Designing an antibody Fv against a glutaredoxin-like protein

The surface that the binder covers on this glutaredoxin-like protein has a nonpolar patch, formed by the start of a helix and the neighbouring loops. Basic side chains line the helix on one side, and polar loop residues lie on the other.

Target sequence: MSNHVTLYTTTWCPFCQRLTKALDRTNTPYTNIDVEQDLDAAAWVESVNDGNRVVPTVKYSDGTHATNPPASEVRRKLEELSS

The binder is an antibody Fv, made of heavy-chain (HC) and light-chain (LC) variable domains.

Starting design: VH: DVQLQESGPSLVKPSQTLSLTCSVTGDSVSRDDWSWIRKFPGNRLEYMGYVNDKGNAAYNPSLKSRISITRDTSKNQYYLDLNSVTTEDTATYYCANYPLEYWGQGTLVTVSA VL: DIVLTQSPATLSVTPGNSVSLSCRASQSILNYLHWYQQKSHESPRLLIKFAFLPESGIPSRFSGSGSGTDFTLSINSVETEDFGMYFCQQGKPPVPTFGGGTKLEIK

This is the structural model for those sequences.
């Protein structure tokens, strides 16, 4: 299993929970980072969102990212990265 | 598109149980978390609680002794039961998804003798 | 637990003018504040997520700003369809809470 997808989340954010539940239902692999426990992760999230700590933010293994994406976008991107 | 529709009585007597149904179309109740919210006269909104994708519920502490939120995945519905109502429970009741992105139309429930 | 205080309670405006609506949190909620619009006889509509991020389909005249405890919803060039109630909402544990609302009405 490769880690093409990293989610930057908080444990209590309902948008984060909705995304992780949708990915879990389809067995979509991801690494999860809690931005409240990792200041460097929080800083990166802010750097790609005009200084705002928006969660969920997704980072892909090709260096691209997506802010608050739907699960279908994450799955499509993972398929591209896994080919 | 996801649509939610509240149904139930518009008038309930004090001390009775208020029971409402939310019918969900365009998504499966088993795939998401689902909320109840109410709006009092005077426009104050109160989050009541949710039922999650595994059927477990969490409630606003102010309602915890009186509230139950359940679901029936075969009917694609979820429910609110609020026990021992008083006139202070008169409100418009909304169902919504947990992040509160899409809401039902709301149903006014009046608690009166 | 977290109290959201909205001001003013009522804001009268002539269409075409710009307004700002305030929401203040009793403790820091970082960027985790959301704005809703509710017109007469309608359900609430999500406008702005995370203090600044517009929901899909929201007109560009709506914008949000702020972090920590002080938040603002701005409406550039108010249109007649914008009149109604505006609520802020925060989602930090133990439960989501809402502000008391601001009524935007025609002057």
């Amino acid at each position: 299993m490769s880690n093409h997808v990293t989610l930057y989340t908080t444990t209590w954010c309902p948008f984060c929970q909705r995304l992780t539940k949708a990915l879990d239902r389809t067995n979509t692999p991801y690494t999860n980072i809690d931005v409240e426990q990792d200041l460097d992760a929080a800083a990166w999230v802010e750097s790609v969102n005009d200084g705002n700590r928006v969660v969920p933010t997704v980072k892909y293994s090709d260096g691209t990212h997506a802010t608050n994406p739907p699960a279908s976008e994450v799955r499509r991107k993972l398929e591209e990265l896994s080919s | 598109d996801v649509q939610l529709q509240e149904s139930g009585p518009s008038l309930v007597k004090p001390s009775q149980t208020l029971s409402l149904t939310c019918s969900v179309t365009g998504d499966s109740v088993s795939r998401d978390d689902w909320s109840w919210i109410r709006k009092f006269p005077g426009n104050r909104l109160e989050y009541m609680g949710y039922v999650n994708d595994k059927g477990n519920a969490a409630y606003n502490p102010s309602l915890k002794s009186r509230i139950s939120i359940t679901r029936d995945t075969s009917k694609n519905q979820y429910y609110l039961d609020l026990n021992s109502v008083t006139t202070e429970d008169t409100a418009t009741y909304y169902c919504a998804n947990y992040p509160l992105e899409y809401w039902g139309q709301g149903t006014l429930v009046t608690v009166s003798a | 637990d977290i109290v959201l205080t909205q001001s003013p309670a009522t804001l009268s405006v002539t269409p075409g003018n710009s307004v700002s609506l305030s929401c203040r949190a009793s403790q820091s909620i970082l960027n985790y504040l959301h704005w809703y619009q509710q017109k007469s006889h309608e359900s609430p509509r999500l406008l702005i997520k995370f203090a600044f991020l517009p929901e899909s389909g929201i007109p560009s005249r709506f914008s949000g700003s702020g972090s920590g405890t002080d938040f603002t919803l701005s409406i550039n060039s108010v249109e007649t369809e914008d009149f109604g109630m505006y609520f802020c909402q925060q989602g930090k544990p133990p439960v989501p809470t809402f502000g008391g609302g601001t009524k935007l009405e025609i002057k």

Positions are counted sequentially along each chain, not by an antibody numbering scheme, and binder residues carry the label HC or LC. All structures and outcomes here come from computational prediction of the interface, not from measurement.

At the start, LC F50 lies against target C13, F15, V54 and V55, while HC Y98 and P99 cover target P14. LC Y32, K92 and P93 surround target W12, and acidic HC residues pair with target R18 and K21. Each variant is built from the parent, the best design so far, and compared with it.

1. The predicted result of HC D to E at position 32 is essentially no change in binding. The aspartate in CDR-H1 forms a salt bridge with target R18, whereas the longer glutamate simply rests against that arginine. Keeping a charge does not guarantee keeping an ion pair, although this pair appears dispensable. The starting design remains the parent.

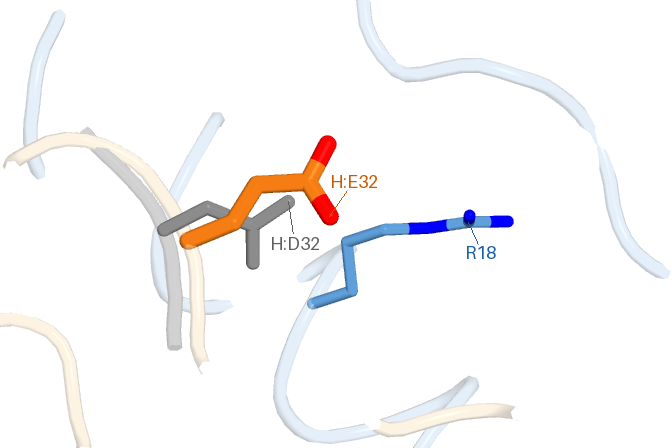
HC D to E at position 32 beside target R18, with the old side chain gray, the new one orange and the target's residues blue. Here and below, any dashes link polar atoms that lie close in one sampled model; the text follows the consensus of the predictions, so the two can differ.

2. With LC F to S at position 50, F to L at position 52 and G to K at position 91 in place, the binder is predicted to bind worse. In the parent's CDR-L2, LC F50 covers the nonpolar patch and LC F52 meets target N52 and V54, while LC G91 in CDR-L3 grazes target W12. The variant cannot be placed reliably, so its contacts are unknown. Losing the ring over the patch is a plausible cause, but it is not tested alone. The parent stays.

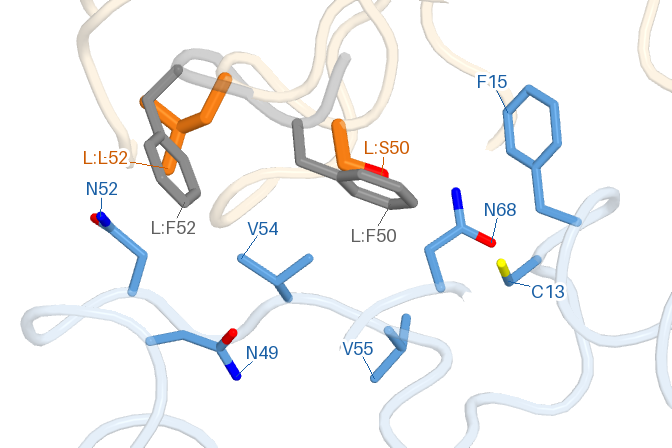
LC F to S at position 50 and F to L at position 52, with target C13, F15, N52, V54 and V55.

3. Against the target, LC F to Y at position 52 makes for about the same predicted binding. Tyrosine keeps the ring against target N52 and V54 and adds a hydrogen bond to the backbone of target N49. The bond may only repay the cost of taking polar groups away from water. The mutation is not kept.

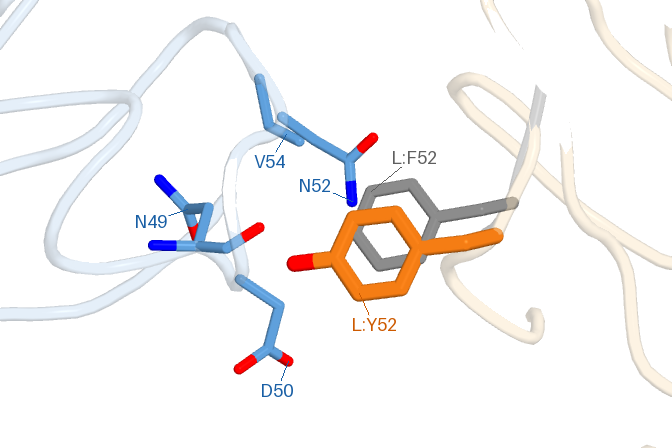
LC F to Y at position 52, with target N49, D50, N52 and V54.

4. The expectation is that HC R to W at position 31, together with LC N to S at position 31, greatly strengthens binding. In CDR-H1, tryptophan lies against target R25 as arginine does, though without the backbone hydrogen bond in this model. Replacing a positive charge with an aromatic ring plausibly suits that basic neighbour. In CDR-L1, serine preserves the hydrogen bonds to target N52 and the R53 backbone, and also fits closely against N52. Elsewhere, target N68 gains a hydrogen bond from LC K49 and contact with LC L53. Neither mutation can be credited alone, and both enter the new parent.

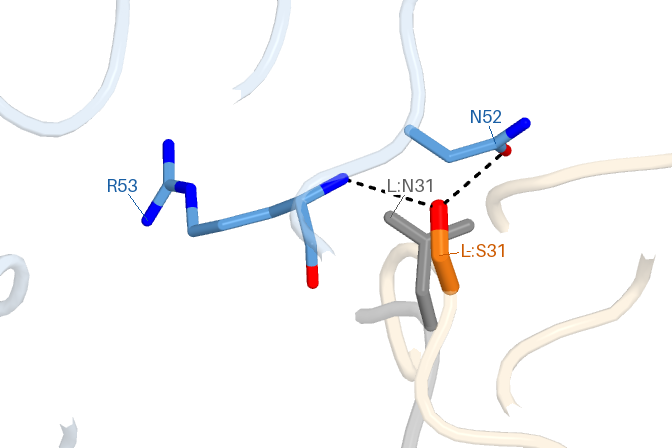
LC N to S at position 31, with target N52 and R53.

5. The variant with HC D to E at position 33, LC S to V at position 31 and LC F to I at position 52 is predicted to underperform the parent. The CDR-H1 salt bridge to target K21 survives. Valine still meets target N52 but cannot make serine's side-chain hydrogen bonds, and isoleucine gives up most of the ring's contact with target N49, N52 and V54. New contacts elsewhere, to target F15, R18 and R25, do not compensate. The lost hydrogen bonds may contribute, and the parent is retained.

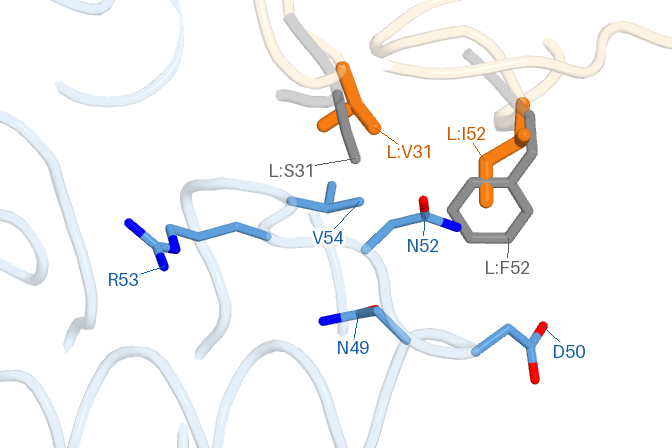
LC S to V at position 31 and F to I at position 52, with target N49, N52, R53 and V54.

6. For HC D to P at position 33, combined with LC S to R at position 31, F to W at position 50 and G to R at position 91, the prediction is a large loss of binding. No dependable arrangement of the complex emerges. Proline removes an acidic partner of target K21, and the LC mutations add bulk near target N52, F15 and W12. Crowding and extra positive charge are both possible causes. None of these mutations goes forward.

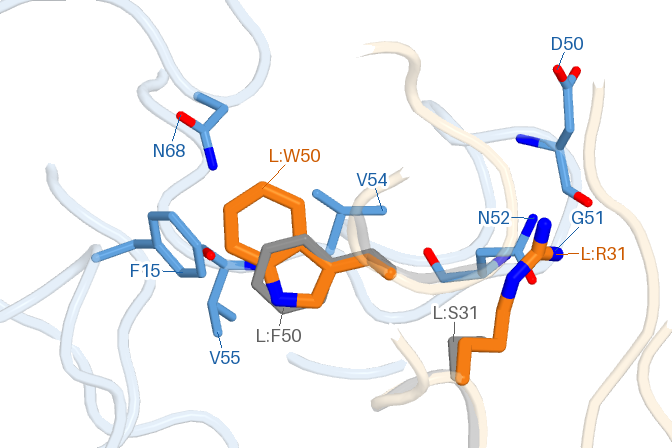
LC F to W at position 50 and S to R at position 31, laid onto the parent's pose, with target F15, N52, V54 and V55.

7. With LC L to E at position 53 in place, modelled binding is far worse. This CDR-L2 leucine sits against target N68, whereas glutamate only brushes target V54, T67 and N68. The hydrogen bond from LC K49 to target N68 also disappears. As a single mutation, this suggests that the site suits a nonpolar side chain and offers a carboxylate little in return for shedding water. Leucine stays.

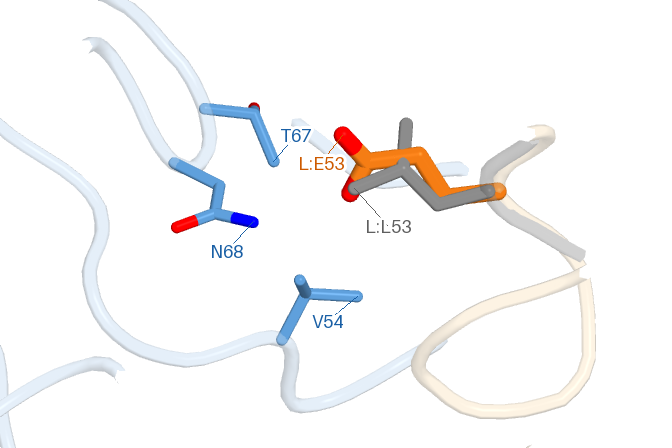
LC L to E at position 53, with target V54, T67 and N68.

8. Against the target, LC F to P at position 50 with L to V at position 53 makes for a much weaker predicted binder. The parent's residues cover the nonpolar patch and target N68, but the variant's placement is too uncertain to assign contacts. Both replacements are smaller, and proline also constrains the backbone, so nonpolar character is probably insufficient without the matching shape. The parent is unchanged.

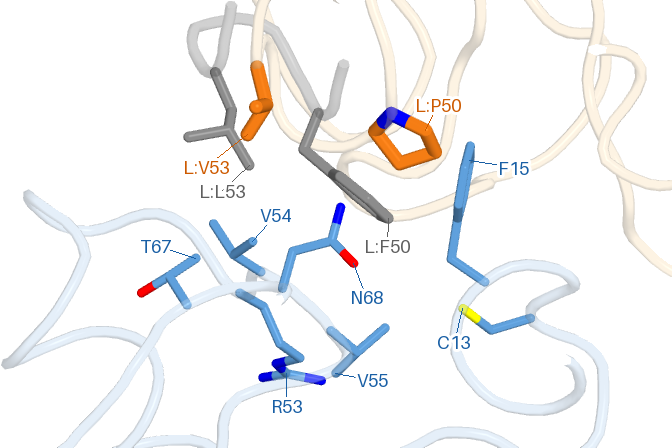
LC F to P at position 50 and L to V at position 53, with target C13, F15, V54, V55, T67 and N68.

9. We expect from the model that HC P to S at position 99 strengthens binding. Serine in CDR-H3 touches target P14 and F15, just as proline does. The gains lie elsewhere: HC D27 and D32 form salt bridges with target R18, and LC L46 reaches target F15. Releasing proline's constraint may let the interface settle differently. This variant becomes the parent.

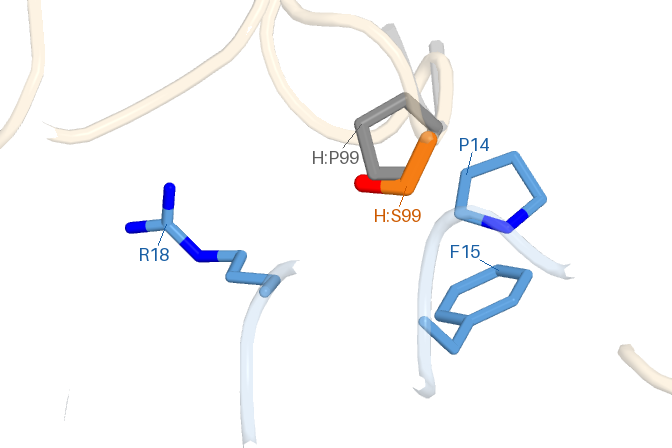
HC P to S at position 99, with target P14, F15 and R18.

10. The variant with HC D to T at position 32 and LC L to N at position 30 roughly matches the parent in predicted binding. Threonine trades the salt bridge with target R18 for a hydrogen bond to target Q17, and HC D27 loses its own bridge to that arginine. In CDR-L1, either residue only skims target R53. Again the ion pair at HC position 32 seems replaceable. Neither mutation is adopted.

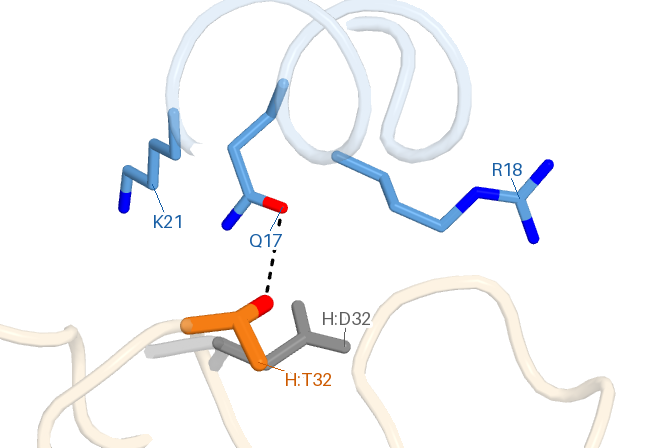
HC D to T at position 32, with target Q17, R18 and K21.

11. The computed verdict on LC Y to S at position 32, F to Y at position 50 and K to T at position 92 is a large loss of binding. The shorter serine in CDR-L1 and threonine in CDR-L3 keep little of the parent's contact with target W12. LC Y50 still covers target F15, V54 and V55 and hydrogen-bonds to the V55 backbone, but no longer meets target C13. Uncovering the tryptophan is a reasonable explanation, although the added hydroxyl may also matter. The parent stands.

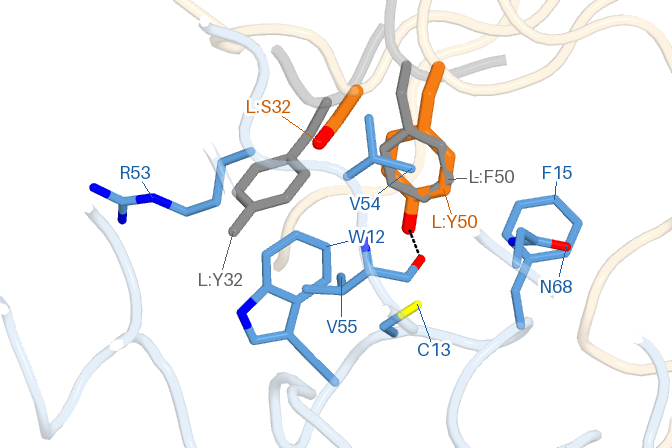
LC F to Y at position 50 and Y to S at position 32, with target W12, C13, F15, V54 and V55.

12. With HC N to S at position 52 and Y to H at position 98, plus LC P to F at position 93 and V to Q at position 95, the binder is predicted to bind better. Histidine in CDR-H3 keeps tyrosine's contact with target P14. HC position 52 in CDR-H2 and LC position 95 in CDR-L3 have no consistent contact before or after. LC F93 lacks proline's contact with target W12, and LC L46 leaves target F15. The contacts do not explain the gain. All four mutations pass into the new parent.

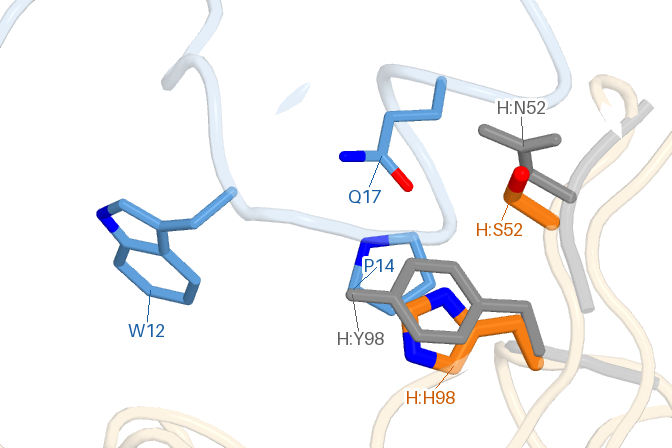
HC Y to H at position 98 and N to S at position 52, with target W12, P14 and Q17.

13. Against the target, LC F to A at position 52, P to K at position 54 and K to Y at position 92 make for a better predicted binder. Alanine gives up the ring's contacts with target N49, N52 and V54, apart from a light touch on N52. LC position 54 in CDR-L2 makes no lasting contact either way. Tyrosine takes lysine's place against target W12, which LC F93 now also reaches. Aromatic packing around the tryptophan may drive the gain, though the mutations are not separated. All three are carried forward.

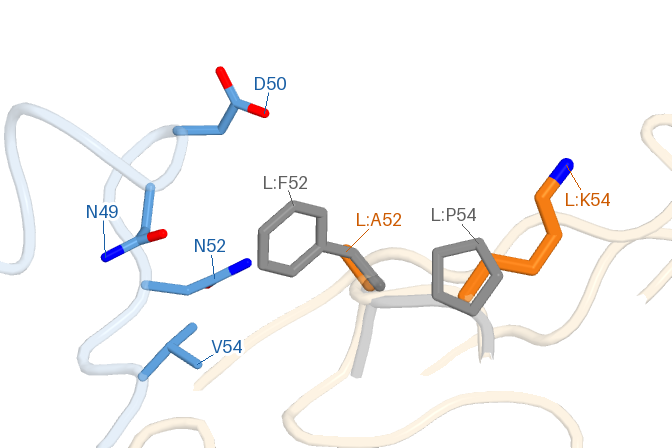
LC F to A at position 52 and P to K at position 54, with target N49, D50, N52 and V54.

14. The expectation is that LC Y to H at position 92 leaves binding about the same. Both rings lie against target W12, suggesting that this contact does not require tyrosine in particular. The parent keeps LC Y92.

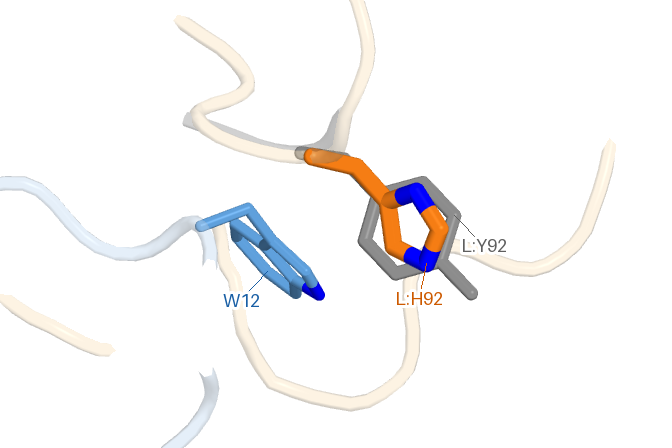
LC Y to H at position 92, with target W12.

15. The variant with HC W to D at position 31, plus LC L to Y at position 30, K to R at position 54 and F to K at position 93, is predicted to bind less well than the parent. Aspartate keeps the packing and backbone hydrogen bond that tryptophan now makes with target R25, and adds a salt bridge. LC Y30 meets target R53 more fully than leucine, and LC S31 gains a hydrogen bond to that residue's backbone. LC position 54 still has no stable contact, while LC K93 loses the ring's contact with target W12. Removing the aromatic side chains may outweigh these additions, but the cause is unresolved. The mutations are dropped.

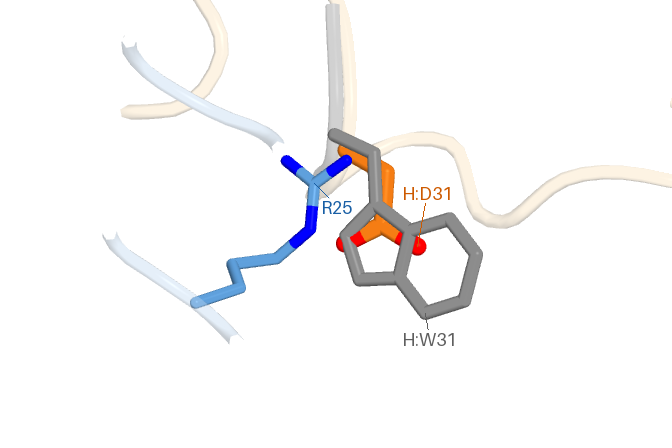
HC W to D at position 31, with target R25.

The best design overall is variant 13, which is predicted to bind far better than the start and has a confidently modelled interface. It carries HC W31, S52, H98 and S99, with LC S31, A52, K54, Y92, F93 and Q95.

Final design: VH: DVQLQESGPSLVKPSQTLSLTCSVTGDSVSWDDWSWIRKFPGNRLEYMGYVSDKGNAAYNPSLKSRISITRDTSKNQYYLDLNSVTTEDTATYYCANHSLEYWGQGTLVTVSA VL: DIVLTQSPATLSVTPGNSVSLSCRASQSILSYLHWYQQKSHESPRLLIKFAALKESGIPSRFSGSGSGTDFTLSINSVETEDFGMYFCQQGYFPQPTFGGGTKLEIK

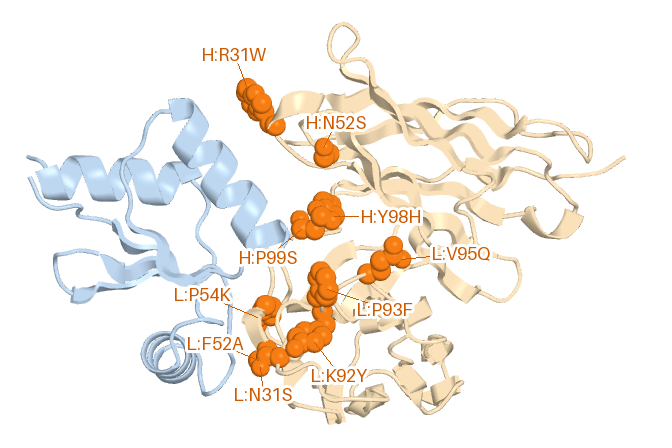
The whole final complex, with the target pale blue, the binder pale orange and the side chains that differ from the start as orange spheres.

For this target, the predictions favor aromatic and nonpolar cover from the LC: phenylalanine at position 50 over target C13, F15, V54 and V55, leucine at position 53 near target T67 and N68, and rings at positions 32, 92 and 93 around target W12. Tyrosine and histidine serve about equally at LC position 92, while LC position 52 can do without a ring. Serine is favored over proline at HC position 99, beside target P14 and F15. HC W31 against target R25 and a small hydrogen-bonding LC S31 against target N52 are favored as a pair. Acidic HC residues face the basic helix, with D33 and D53 at target K21 and the apparently less critical D27 and D32 at target R18.

The clearest thing to avoid is glutamate at LC position 53. Replacing LC F50 or shortening the side chains around target W12 also accompanies predicted losses, though only in combined variants. An extra hydrogen bond or salt bridge does not by itself ensure better predicted binding.